# Reading the interface between a nanobody and a PqqD family protein

The starting design is a nanobody whose CDR loops sit across helices and a strand of its target, a PqqD family protein from Demequina.

Target: MTNPATASALHRAQGLAHVDHDDYTVVLNLPRLQEQQSPYIFDGTSFAIWNLIDGTRTQEQIAAELADTYGAPRDQVAPDVDAFIAQLLDLGLVTHDPPSDGSVTPVK

Starting nanobody: QVQLVESGGGVVQPGRSLRLSCAASGFPFSLSAMGWYRQAPGKQRELVARIEAIDGITNYADSVKGRFTISRDNSKNTMYLQMNSLKPEDTAVYYCAANSTVSLTREFNYWGQGTQVTVSS

In silico complex, binder last:
């Protein structure tokens, strides 16, 4: 992968279980469950970012949309969005790789 | 490594002002809600002020409304508490708190070591 952050959209990883609420979501990474002590919770701004990760937006597009929605300076938001996405990649919660079979039902 | 370091505490007379700072590192600061808590001796820790991440909406405990102002400077990764018209009942250890962007609870999960504020005549 030569530069996935600038060229490809972000996808949620396969194999996630989730419970969605109106203003937050709870996520388990089932393939890596041994590495979790508790479910991940996305609320507030992280919930907003998580909802933008649907296979249609690059990391840069996510930062731009977040900055526009909240009227915030892009140069202050983008580095923090980059750091958050890096955390999600490291935890195996997102990927640049599109789903291999088009499936979006990770819990079977 | 997440770090929250409070500063600006001290001993002051009633009616005076102090400004607390919380220097933050190791997490995406502009995406995290932050707050100030305080704990007086023998009492439970209580929320003093909260500031939301990107939209900057604030909320205050009734006991400090109109006297205290929370703010943040995302370019410096620093949160502030301006404390005006201080009263003896404001005497406490003041803690900086933050919610991580990937969290295990909906409550604040990162805490500083605290800074002492003492208001006495």
């Amino acid at each position: 992968m030569t530069n996935p952050a600038t060229a490809s959209a972000l996808h949620r990883a396969q194999g996630l279980a989730h419970v969605d609420h109106d203003d937050y979501t709870v996520v388990l990474n089932l393939p890596r469950l041994q590495e979790q002590q508790s479910p991940y919770i996305f609320d507030g701004t992280s919930f907003a970012i998580w909802n933008l990760i649907d296979g249609t937006r690059t990391q840069e597009q996510i930062a731009a949309e977040l900055a526009d929605t909240y009227g915030a300076p892009r140069d202050q938001v983008a580095p923090d969005v980059d750091a958050f996405i890096a955390q999600l990649l490291d935890l195996g919660l997102v990927t640049h790789d599109p789903p291999s079979d088009g499936s979006v039902t990770p819990v079977k | 490594q997440v770090q929250l370091v409070e500063s600006g505490g001290g001993v002051v007379q009633p009616g005076r002002s102090l400004r607390l700072s919380c220097a933050a590192s190791g997490f995406p600061f502009s995406l995290s809600a932050m707050g100030w808590y305080r704990q007086a001796p023998g009492k439970q820790r209580e929320l003093v002020a909260r500031i939301e991440a990107i939209d900057g909406i604030t909320n205050y405990a009734d006991s400090v409304k109109g006297r205290f102002t929370i703010s943040r400077d995302n370019s410096k990764n620093t949160m502030y508490l301006q404390m005006n018209s201080l009263k003896p009942e404001d005497t406490a250890v003041y803690y900086c708190a933050a919610n991580s962007t990937v969290s295990l609870t909906r409550e604040f999960n990162y805490w500083g070591q605290g800074t002492q504020v003492t208001v006495s005549s």

Every structure and binding outcome here is computed, not measured. Numbering is sequential along each chain, not by an antibody scheme.

In CDR1, P28 rests against target D80, S30 hydrogen-bonds to it, and L31 nestles among target T45, I49, D80, V81 and F84. In CDR2, I54 lies against target L66, Y70, A72 and V77. In CDR3, T101 and V102 meet target F84, S103 pairs backbones with target I41, and R106 forms salt bridges with target D23 and D43.

## 1. P28H and R106K

Problem: What follows from P28H in CDR1 and R106K in CDR3?

Solution: Predicted binding is much weaker. The variant cannot be placed reliably, so it is unclear whether disturbing proline's contact with target D80 or arginine's salt bridges matters more.

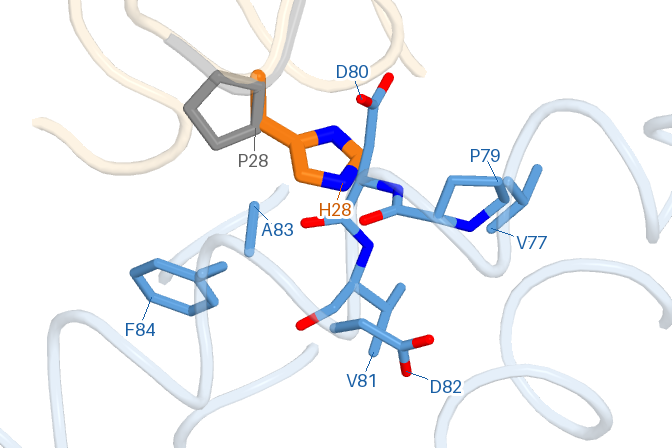
P28H, laid onto the earlier pose near target D80 and A83, with the old side chain gray, the new orange and target residues blue. Dashes in these pictures mark polar contacts in a single prediction; the description keeps to bonds found in a majority of the models.

## 2. S30H and L31F

Problem: How does CDR1 fare with S30H and L31F?

Solution: Predicted affinity decreases sharply. No dependable pose emerges; the rings may crowd the helices where serine bonded to target D80 and leucine fitted beside it.

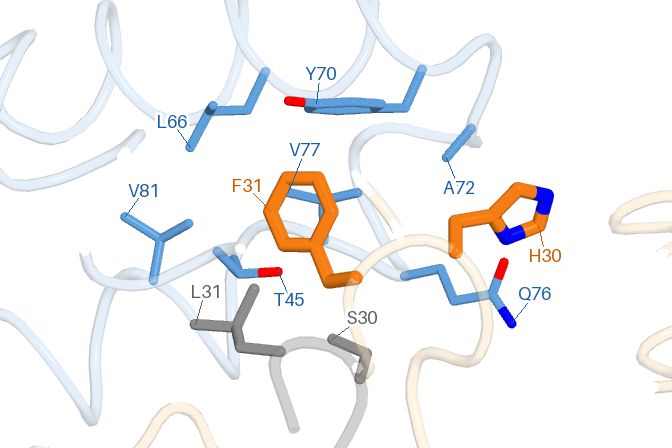
S30H and L31F near target T45, V77 and V81.

## 3. I54Q and R106H

Problem: What do I54Q and R106H do to the starting design?

Solution: The pair is computed to be unfavorable. Its placement is uncertain, but glutamine brings polarity to a largely hydrophobic patch, and mostly neutral histidine is unlikely to keep arginine's salt bridges.

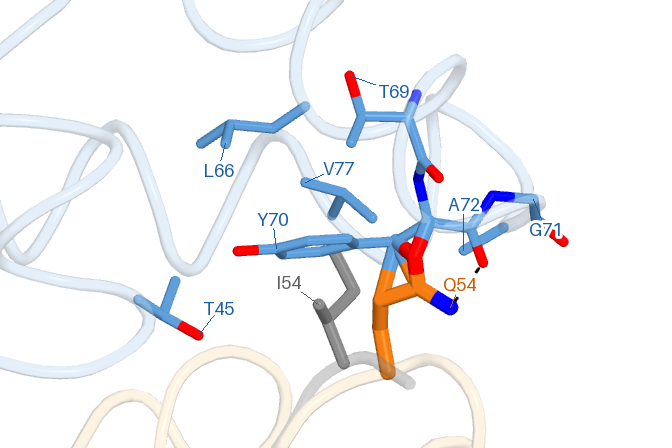
I54Q near target L66, Y70, A72 and V77.

## 4. S103N and L104S

Problem: What is the effect of S103N and L104S in CDR3?

Solution: Predicted affinity increases greatly, and both changes carry forward. N103 keeps the backbone bond to target I41, while S104 gives up leucine's contact with target Y40 and only grazes the surface. Elsewhere, binder I54 gains a backbone hydrogen bond to target T45, and binder V102 reaches target Q87. The loops may settle better, though neither change can be credited alone.

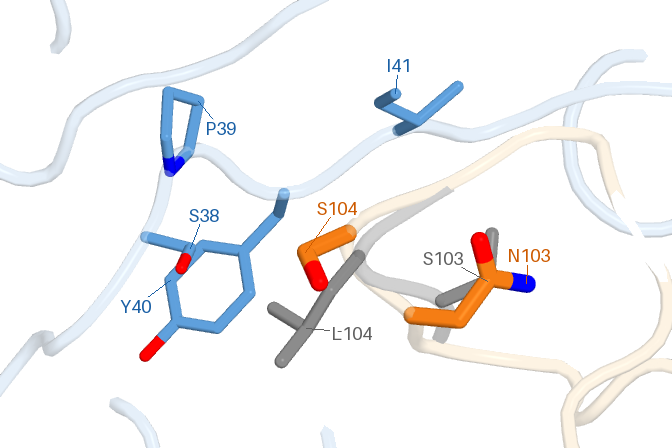
S103N and L104S beside target S38, P39, Y40 and I41.

## 5. I54Q and T105Y

Problem: How does the best design so far respond to I54Q and T105Y?

Solution: They are predicted to destabilize the complex severely. There is no trustworthy pose to inspect. Binder T105 only brushed target I41, whereas I54 was well packed; recurring from variant 3, I54Q is a plausible but unproven cause.

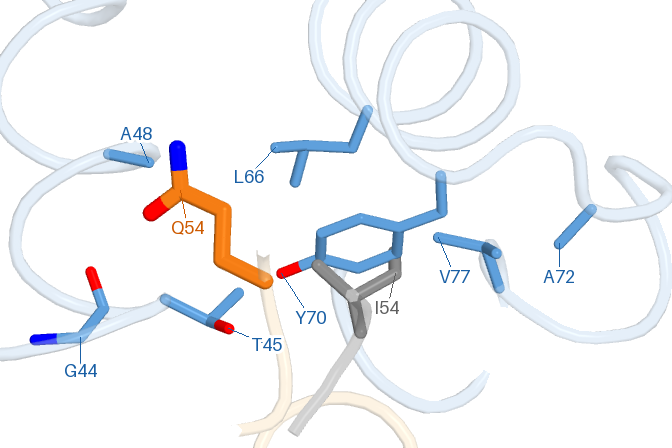
I54Q near target T45, L66 and Y70.

## 6. I54L and S104Q

Problem: What happens with I54L and S104Q?

Solution: Predicted binding is stronger, and both changes are kept. Q104 lies against target S38 and Y40 and hydrogen-bonds to the S38 backbone, while L54 retains target T45, L66 and Y70. Glutamine's reach may outweigh the losses: position 54 leaves target A72 and V77 and drops its backbone bond, and binder L31 leaves target F84.

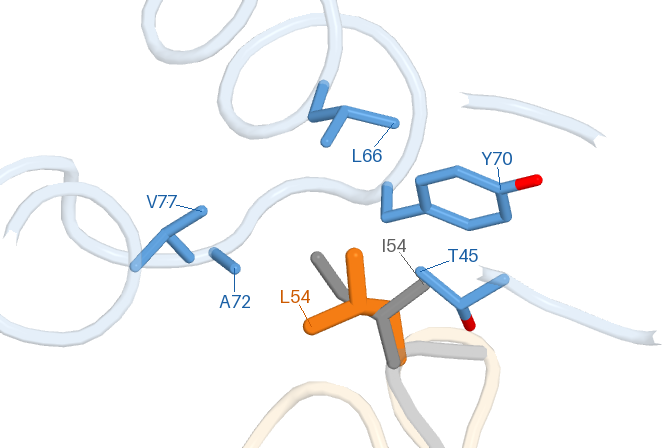
I54L among target T45, L66, Y70, A72 and V77.

## 7. L31T and Q104S

Problem: Where do L31T and Q104S take the design?

Solution: The variant is computed to be highly unfavorable. T31 no longer reaches target I49 and V81, and S104 loses the bond to target S38. Since serine served at 104 in variant 4, lost hydrophobic packing at 31 is probably the larger cost.

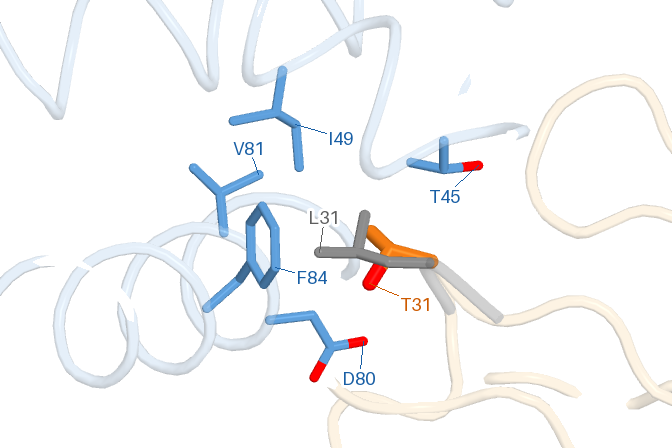
L31T near target T45, I49, D80 and V81.

## 8. N103I and T105M

Problem: What comes of N103I and T105M?

Solution: Predicted affinity decreases steeply. I103 and M105 lean on target Y40 and I41 respectively, but the backbone pairing with I41 disappears, as does binder Q104's bond to target S38. Hydrophobic contact seems a poor substitute for hydrogen bonding along this strand.

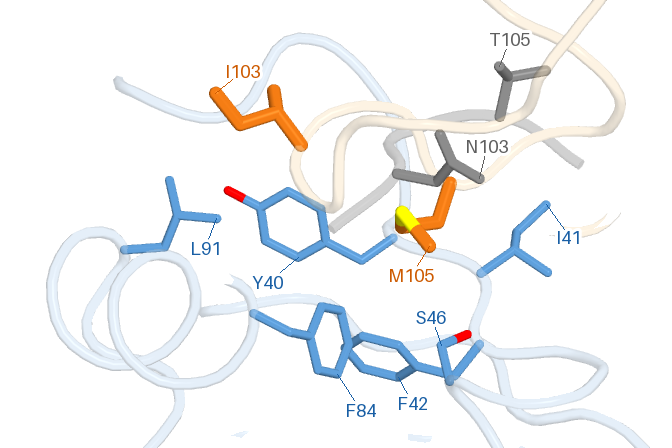
N103I and T105M near target Y40, I41 and F42, with the old binder laid onto the new pose.

## 9. N99K and N103S

Problem: How do N99K and N103S affect the complex?

Solution: They are predicted to stabilize it, and both carry forward. Where N99 scarcely met target D43, the longer, positive K99 forms a salt bridge. S103 preserves the backbone pairing, although binder V102 loses target L91. Charge pairing is the likely benefit, but it is not tested alone.

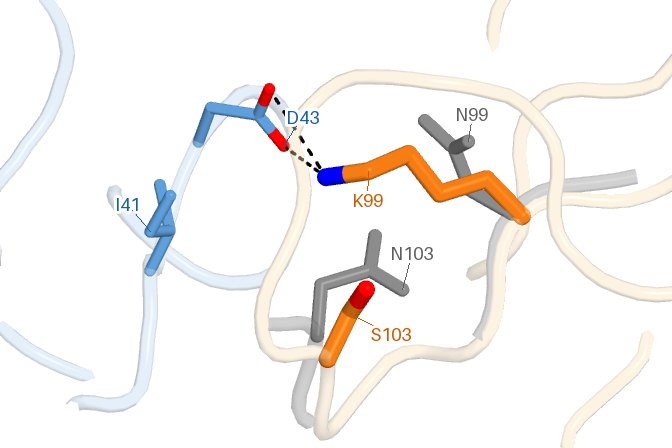
N99K and N103S beside target I41 and D43.

## 10. A53N and R106S

Problem: What results from A53N with R106S?

Solution: Predicted binding is far weaker. Binder A53 had little target contact to lose. R106, however, lay against target Y24 and I41 and paired with D43, and serine appears too short for that role, besides lacking the charge.

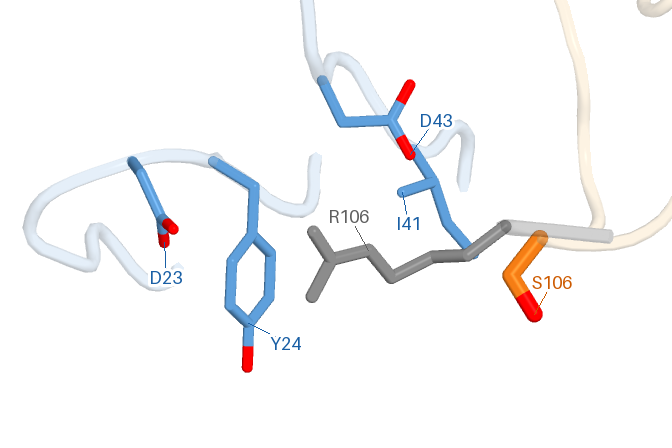
R106S near target D23, Y24, I41 and D43.

## 11. F29K and R106K

Problem: How do the lysines of F29K and R106K fare?

Solution: They are computed to be strongly unfavorable. K106 still touches target Y24 and I41 but misses the D43 salt bridge, suggesting that charge alone is insufficient. K29 finds no lasting contact, and binder P28 and S30 let go of target D80, so either loop could be responsible.

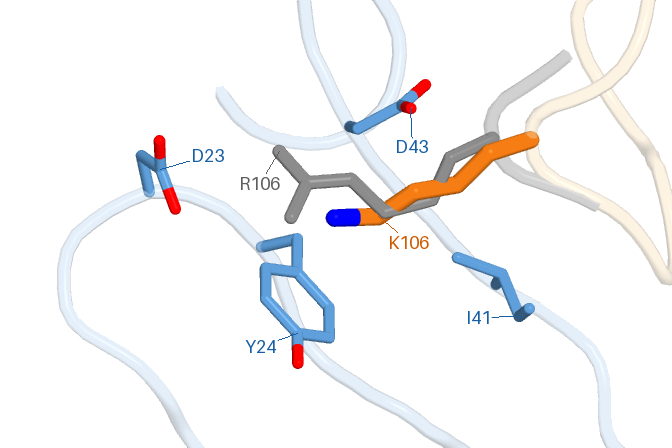
R106K near target D23, Y24, I41 and D43.

## 12. S30V and L31I

Problem: What do S30V and L31I do in CDR1?

Solution: Predicted affinity is about the same, and neither is kept. V30 loses serine's side-chain bond to target D80 but retains the backbone bond and touches target Q76 and V77. I31 trades target I49 for F84. Gains and losses seem to balance.

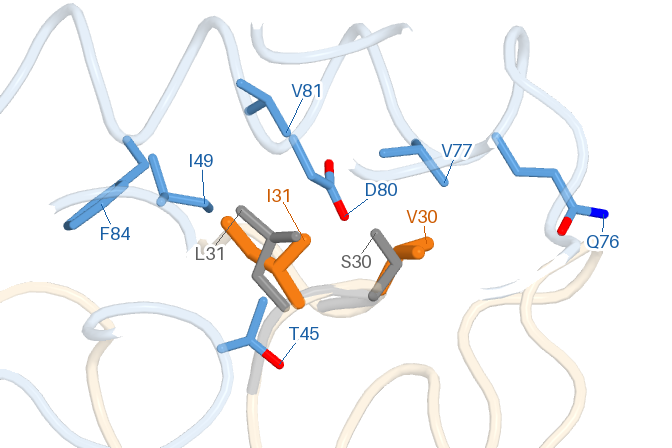
S30V and L31I near target I49, V77, D80 and F84.

## 13. S30R and L54D

Problem: What is the effect of adding charges through S30R and L54D?

Solution: The pair is predicted to destabilize the complex greatly. R30 keeps the backbone bond to target D80 and bonds to target Q76, but D54 loses target T45 and L66. A carboxylate probably suits this hydrophobic patch poorly.

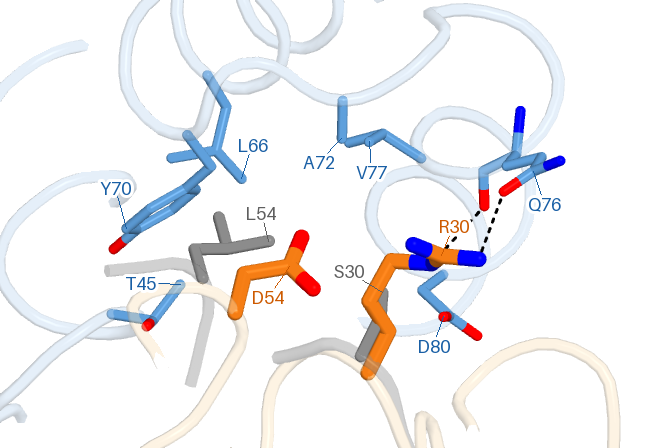
S30R and L54D near target L66, Y70, Q76 and D80.

## 14. A33T and D55S

Problem: What follows from A33T and D55S?

Solution: Predicted binding is essentially unchanged, so the best design so far stands. Neither residue at binder position 33 engages the target steadily, and S55 rests on target Y70 as aspartate did, suggesting that this contact needs no charge.

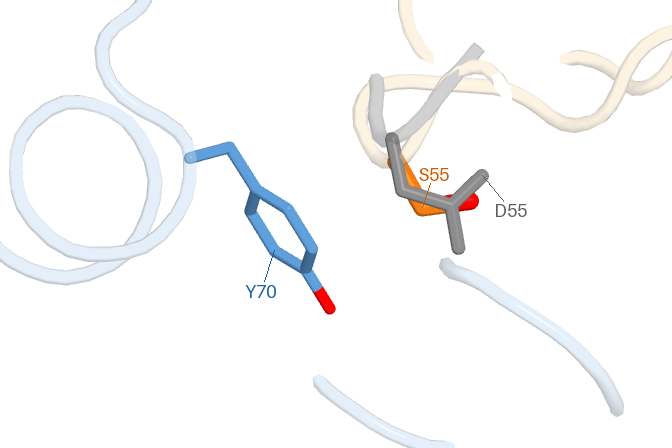
D55S beside target Y70.

## 15. T101W and V102F

Problem: How does CDR3 respond to T101W and V102F?

Solution: Predicted affinity decreases markedly. Both rings find contacts, but W101 loses the backbone bond to target S46, F102 leaves target F84 and Q87, and binder Q104 loses its bond to target S38. The bulk may displace the loop.

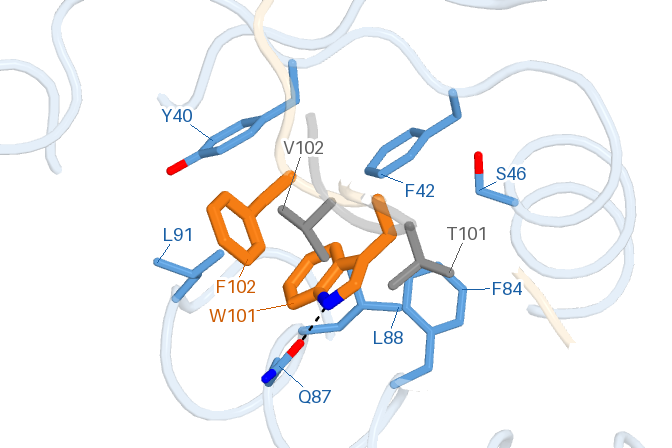
T101W and V102F near target Y40, S46, F84, Q87 and L91.

## 16. T101L and Q104T

Problem: What happens with T101L and Q104T?

Solution: The pair is computed to be roughly neutral and is not kept. L101 retains the backbone bond to target S46 and adds packing there. This may offset T104's missing hydrogen bond, since threonine still touches target S38 and Y40.

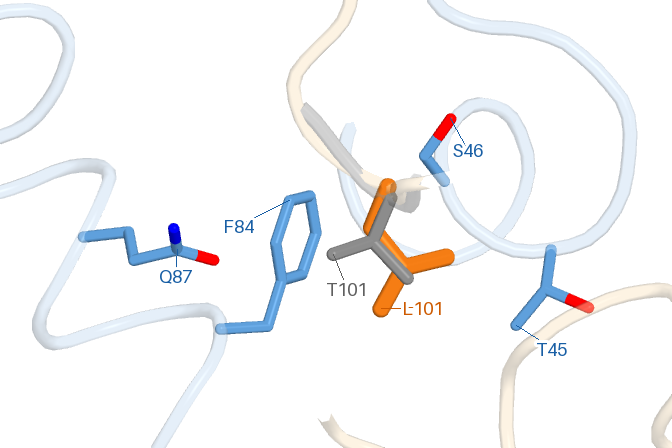
T101L near target T45, S46, F84 and Q87.

## What this target wants

Variant 9 is the best overall, with much stronger predicted binding than the start. It carries I54L, N99K and L104Q, with position 103 back at serine.

Final nanobody: QVQLVESGGGVVQPGRSLRLSCAASGFPFSLSAMGWYRQAPGKQRELVARIEALDGITNYADSVKGRFTISRDNSKNTMYLQMNSLKPEDTAVYYCAAKSTVSQTREFNYWGQGTQVTVSS

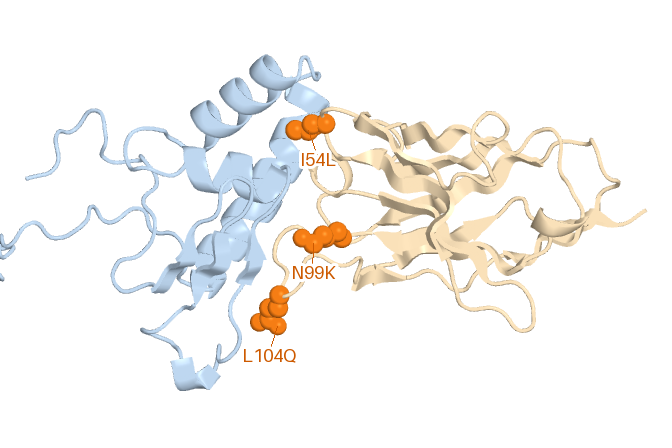
The final complex, with the target pale blue, the binder pale orange and side chains differing from the start as orange spheres.

Because changes come in pairs, preferences at single positions are inferences. Against the target's helices, the predictions favor aliphatic side chains, leucine or isoleucine, at binder positions 31 and 54. They also favor keeping binder P28 and a backbone bond from position 30 to target D80, which serine or valine can supply.

Along CDR3, they favor threonine or leucine at 101, valine at 102, and serine or asparagine at 103, preserving backbone bonds to target S46 and I41. Polar glutamine or threonine suits 104, beside target S38 and Y40. Lysine at 99 and arginine at 106 complement target D43.

The predictions argue against polar or charged residues at 31 and 54, added rings at 30 and 31 or at 101 and 102, replacing binder R106, and trading backbone hydrogen bonds for hydrophobic bulk.